# Side-chain replacements in a minibinder for SecB

The target is the protein-export protein SecB.

Target sequence: MTDAPANPEQTGAPQLPQIRVMGQYVKDLSFENPAAPNSLRGAGGQPNIDMGIDVRARAMEADAFEVELALSAKATRGEDTVFIAELVYGGLFQIRNLDERARDPFLLIECPRILFPFARRILSDATRDGGFPPLMLEPVDFAALYRQQLAQRQQAGGQGGGESGPATGGTPPSGTA

Starting binder sequence: GFRFRDRTFDVAIKDGVLWLRYKDELEELILTAEKKSGGRYNLFYSYRRPGQIKIFLVLFDANDDEEIILENIRESLRRALQ

A model of the two together, with the target as the first chain:
Amino acid sequence: MTDAPANPEQTGAPQLPQIRVMGQYVKDLSFENPAAPNSLRGAGGQPNIDMGIDVRARAMEADAFEVELALSAKATRGEDTVFIAELVYGGLFQIRNLDERARDPFLLIECPRILFPFARRILSDATRDGGFPPLMLEPVDFAALYRQQLAQRQQAGGQGGGESGPATGGTPPSGTA
Amino acid sequence: GFRFRDRTFDVAIKDGVLWLRYKDELEELILTAEKKSGGRYNLFYSYRRPGQIKIFLVLFDANDDEEIILENIRESLRRALQ
Repeated sequence: MTDAPANPEQTGAPQLPQIRVMGQYVKDLSFENPAAPNSLRGAGGQPNIDMGIDVRARAMEADAFEVELALSAKATRGEDTVFIAELVYGGLFQIRNLDERARDPFLLIECPRILFPFARRILSDATRDGGFPPLMLEPVDFAALYRQQLAQRQQAGGQGGGESGPATGGTPPSGTA
Repeated sequence: GFRFRDRTFDVAIKDGVLWLRYKDELEELILTAEKKSGGRYNLFYSYRRPGQIKIFLVLFDANDDEEIILENIRESLRRALQ
């Protein structure tokens, strides 16, 4: 097995991407239980939980990127709010040897996958500290979310309004009029 | 179209799924709202501009109440555009 340096015979095969977690941090954490202590009685059964998962990636300087994983949970019994929990958990990543076309999958799949266990625990602890059974989020399939995003964009491009494809019913404009 | 703040979204319904799309030279936002079983809804959006990408999934109970659905759509658009 040879590790010959890149020279005239370089095949063009990309090096494997290298990811380094430069830091992780809570950007925002809130927990609201406005009807305590009555909300803690639980007489109406298990609350209904509305969940939100937001992944945001943005370029920083050089080869650094910030990825935010935002988790939200709103618990209700009927029309009454039991609790609201919101977390924005960030990570600063350095990614090298990353083909431009592979950038989005790394940022929207791998990075949030790294952040999720920490964010899940923080949210679980917040609900426990609020006097409720800890909220236990199921693992998130970030690859599936990413694929859904791609499918959504592809279908939207075909829904009659994008700038790709013919502008008018498939007939090119005539002349220079 | 559906107006939210200073943007007008293209609206479509396909196979029971509501689509909202906004696109210009700088950004693209696509949102879908799909009814699942038991009165639950999947609201999914993606937002892209140079240097920034967001993906969001919301699962909420609306029980076919149009006002609850619209409120969740507006809240999602607010998050996407902030």

All structures and binding outcomes described here come from computation rather than measurement.

## 1. I30Q

Binder I30, in strand 4, rests against SecB's helical residues Q152, R153 and A156. What happens when it becomes glutamine?

Computed binding goes down sharply, and the starting design remains the parent sequence. The variant cannot be placed reliably on SecB. A polar amide probably suits this patch less well than a branched hydrocarbon.

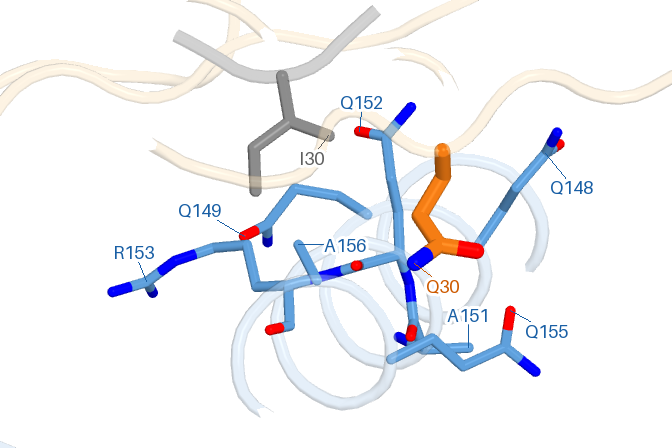
I30Q laid onto the parent's pose, with the old side chain gray, the new one orange and SecB residues, including Q152, R153 and A156, blue. Dashes in these pictures mark polar contacts in a single prediction; some don't hold up in repeat predictions, and the text doesn't count them.

## 2. Q52E

In binder strand 6, Q52 only grazes SecB R56, A57 and R58. How does glutamate fare here?

The predicted effect is positive, and Q52E joins the parent sequence. E52 lies against both arginines and forms a salt bridge with R56, so charge complementarity is the likely reason.

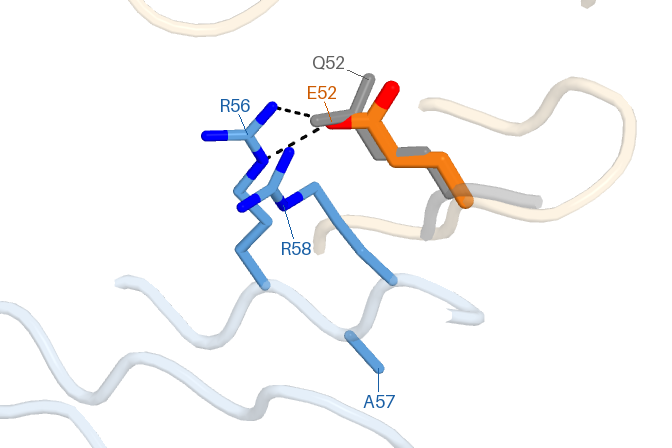
Q52E beside SecB R56, A57 and R58.

## 3. I53Y

Binder I53, in strand 6, pairs its backbone with SecB A57 and touches L108. What does tyrosine do?

It is predicted to be deleterious and is dropped. The binder shifts, and Y53 instead contacts and hydrogen-bonds to SecB R103. The ring may be too large for the isoleucine's place.

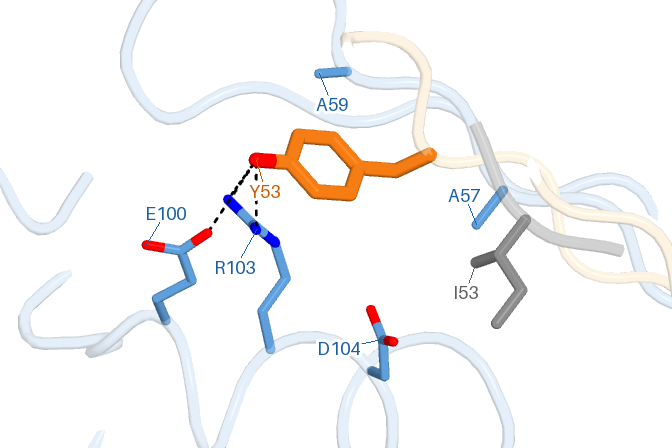
I53Y near SecB A57, R103 and D104, with the parent laid onto the variant's pose.

## 4. F56G

The ring of binder F56, in strand 6, lies on SecB I53 and D54. What follows when glycine removes it?

Computed binding goes up greatly, and the parent sequence now carries Q52E+F56G. G56 hardly meets those residues, but SecB D54 gains packing from binder Y45 and a salt bridge with binder R79. Binder S46 also gains a backbone hydrogen bond to SecB Q152. Plausibly, the ring keeps D54 from better partners.

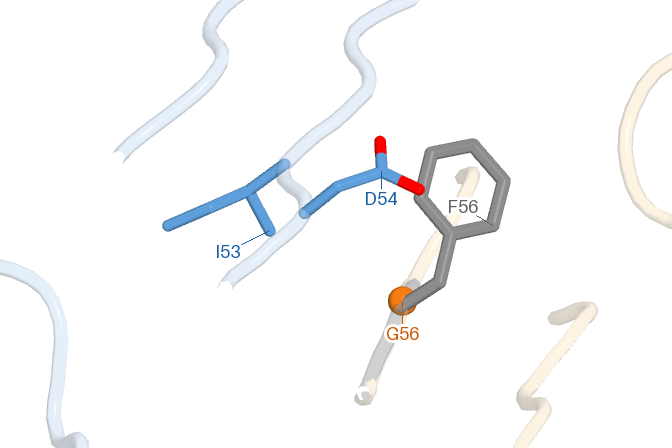
F56G beside SecB I53 and D54.

## 5. K14M

Binder K14, in strand 2, touches S164 in a SecB loop. Does methionine change the prediction?

The replacement is predicted to be neutral, and K14 stays. M14 just brushes SecB P166, suggesting that this loop contact contributes little.

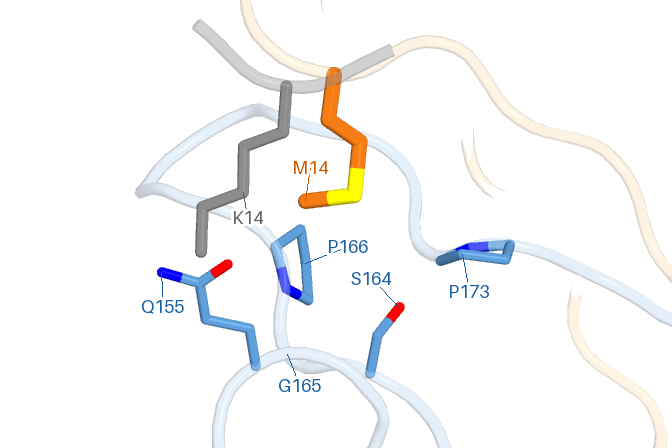
K14M near SecB S164 and P166.

## 6. A12Q

Binder A12, also in strand 2, has no consistent contact with SecB. What comes of the longer glutamine?

Computed binding is essentially unchanged, so A12 remains. Q12 skims SecB Q159, and binder R48 gains a hydrogen bond to SecB Q149, but neither contact brings an evident benefit.

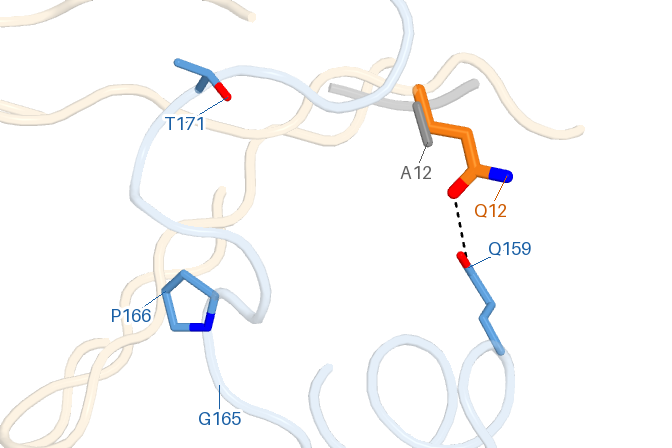
A12Q near SecB Q159 and P166.

## 7. Y45K

Binder Y45, in strand 5, leans on SecB D54 and hydrogen-bonds to it. How does lysine fare next to this acid?

The predicted effect is strongly negative, and Y45 is kept. No dependable binding arrangement emerges. A positive charge apparently cannot stand in for tyrosine's shape and hydroxyl group.

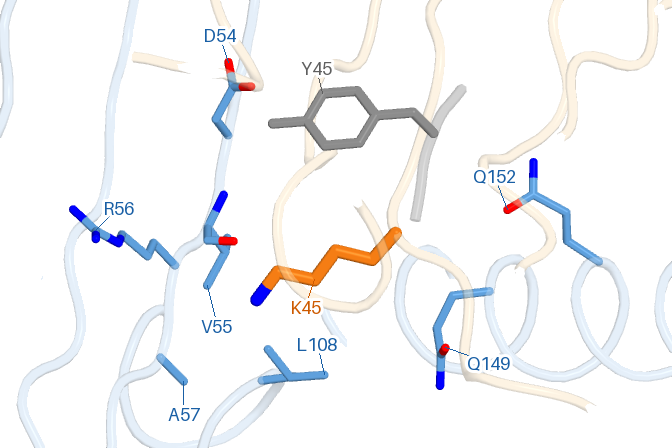
Y45K laid onto the parent's pose, near SecB D54, V55 and R56.

## 8. R48Y

Binder R48, in strand 5, forms a salt bridge with SecB D104 but also lies against the like-charged R153. What is the effect of tyrosine?

Computed binding holds steady, and the parent sequence stands. Y48 loses the salt bridge and only lightly touches R153. Lost attraction and relieved repulsion may roughly cancel.

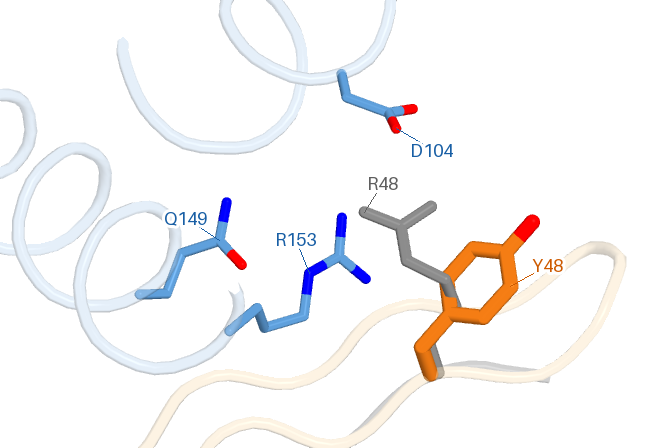
R48Y with SecB D104, Q149 and R153.

## 9. G51A

G51, in a binder loop, makes a backbone hydrogen bond with SecB A59. Does adding a methyl group matter?

The predicted effect is neutral, and G51 stays. A51 keeps the same bond, which presumably explains the tolerance.

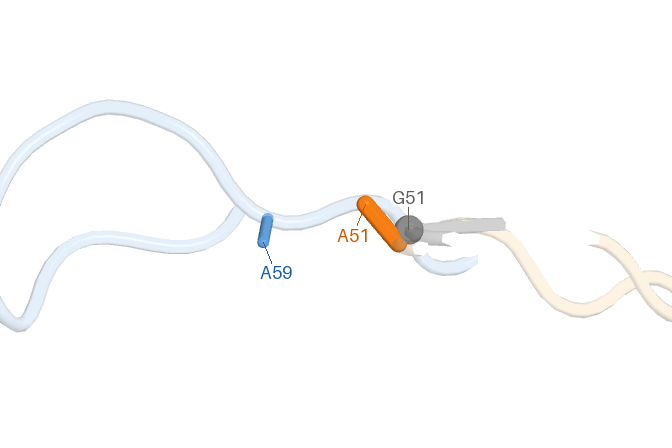
G51A beside SecB A59.

## 10. Y45H

Histidine, like tyrosine, has a ring and can form hydrogen bonds. What happens when it replaces binder Y45 against SecB D54?

It is computed to be highly unfavorable and is set aside. The model finds no trustworthy placement for the binder. Together with Y45K, this suggests that tyrosine's particular size and geometry matter, for reaching D54 or for supporting the binder's fold.

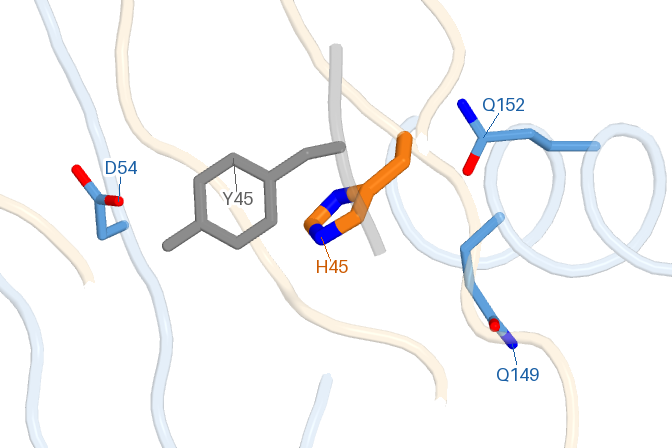
Y45H laid onto the parent's pose, with SecB D54, Q149 and Q152.

## 11. E28D

Binder E28, in strand 4, forms a salt bridge with SecB R153. How does the shorter aspartate compare?

Computed binding is about the same, so E28 remains. D28 keeps the bridge and adds packing and a backbone hydrogen bond with R153. Elsewhere, binder S46 gains hydrogen bonds to R153 but loses its backbone bond to SecB Q152, binder I30 leaves SecB A156, and binder R21 nears the like-charged R153. These changes probably offset one another.

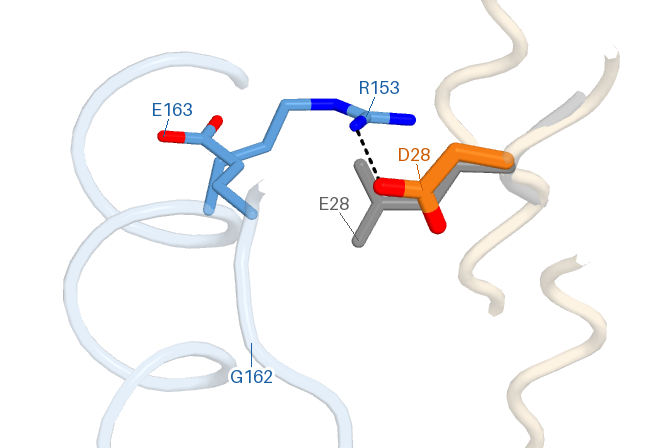
E28D near SecB R153, G162 and E163.

## 12. R48K

Binder R48 contacts both the acidic D104 and the basic R153 of SecB. What if lysine supplies its charge?

This variant is predicted to be neutral and is not adopted. Although the binder shifts, K48 still bridges to D104 and sits near R153, likely preserving the balance of charges.

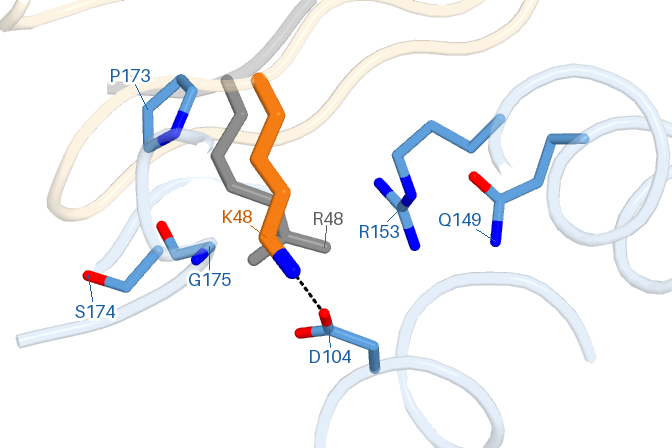
R48K with SecB D104, Q149 and R153.

## 13. L57Y

Binder L57, in strand 6, pairs its backbone with SecB I53 and nestles against that residue and L145. What does tyrosine bring?

Computed binding barely moves, and L57 stays. Y57 loses the packing but retains the backbone bond, which may be the more important interaction.

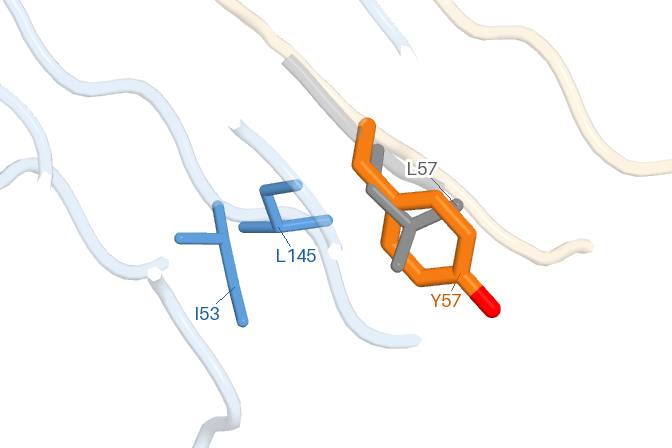
L57Y beside SecB I53 and L145.

## 14. L31Q

Binder L31, in strand 4, makes only glancing contact with SecB Q152. What follows from glutamine here?

Computed binding goes down steeply, so L31 is retained. The variant has no reliably modelled position on SecB. Leucine's slight contact does not explain this; it may instead stabilize the binder's own hydrophobic core.

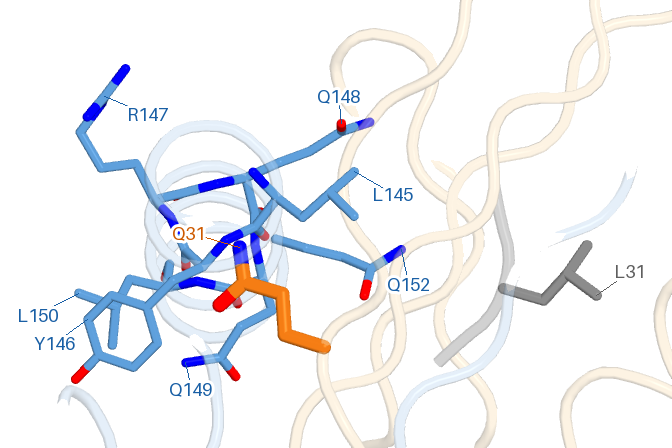
L31Q laid onto the parent's pose, with SecB Q148, Q149 and Q152.

## 15. R21V

Binder R21, in strand 3, rests on SecB A156 and hydrogen-bonds to its backbone. How does valine fare?

The predicted effect is negligible, leaving the parent sequence as it is. V21 scarcely reaches A156, while binder I55 trades packing on SecB V55 for L108. The arginine's hydrogen bond appears dispensable.

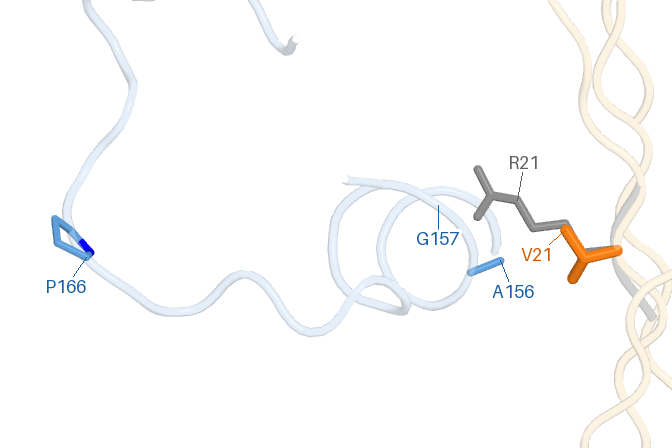
R21V near SecB A156, G157 and P166.

## 16. L57R

Binder L57 touches two hydrophobic SecB residues, I53 and L145. What happens with a charged arginine in its place?

The replacement is predicted to be neutral and is not carried forward. The binder shifts, yet R57 keeps the backbone bond and both packing contacts. As with tyrosine, preserved strand pairing may be what counts.

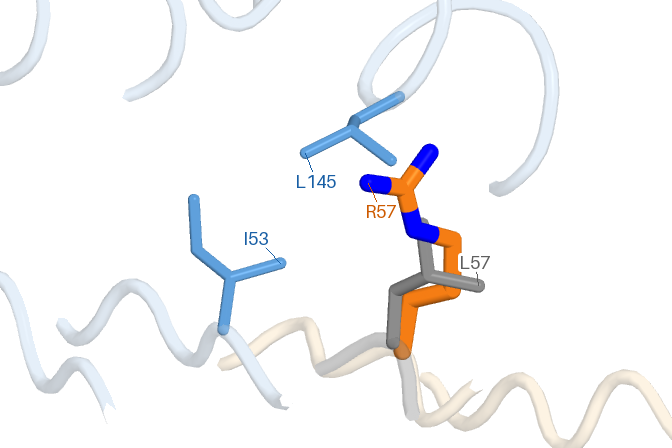
L57R beside SecB I53 and L145.

## What SecB wants from a binder

The best design carries Q52E+F56G, and its computed binding is far above that of the start.

Final binder sequence: GFRFRDRTFDVAIKDGVLWLRYKDELEELILTAEKKSGGRYNLFYSYRRPGEIKIGLVLFDANDDEEIILENIRESLRRALQ

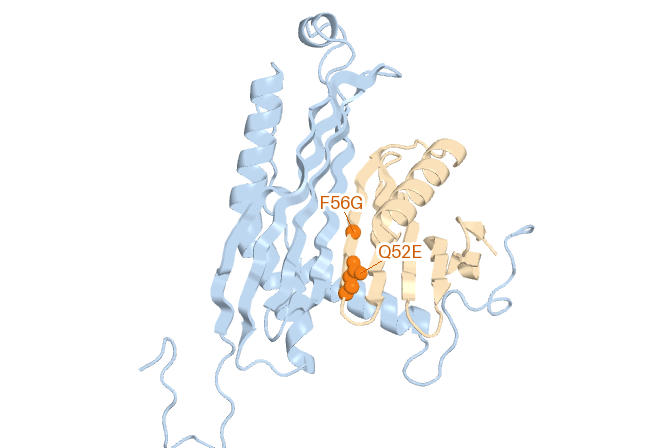
The final complex, with SecB pale blue, the binder pale orange and the replacements Q52E+F56G as orange spheres.

The predictions favor a binder that extends SecB's sheet, with the backbones of binder positions 51, 53, 55, 57 and 59 paired along SecB's strand from A59 to M51. Binder W19, I30, T32, F44 and S46 cover the SecB helix around Q152, where nonpolar isoleucine at position 30 is strongly preferred to glutamine.

Along the strand, the predictions favor an acid at binder position 52 facing SecB R56, and isoleucine over tyrosine at binder position 53. Around SecB D54, they favor binder Y45 together with glycine rather than phenylalanine at position 56, which seems to give binder Y45 and R79 access to that acid.

The replacements most worth avoiding, by these predictions, are glutamine at binder position 30 or 31 and lysine or histidine at 45. Binder positions 12, 14, 21, 28, 48, 51 and 57 accept the replacements tried with little change in computed binding.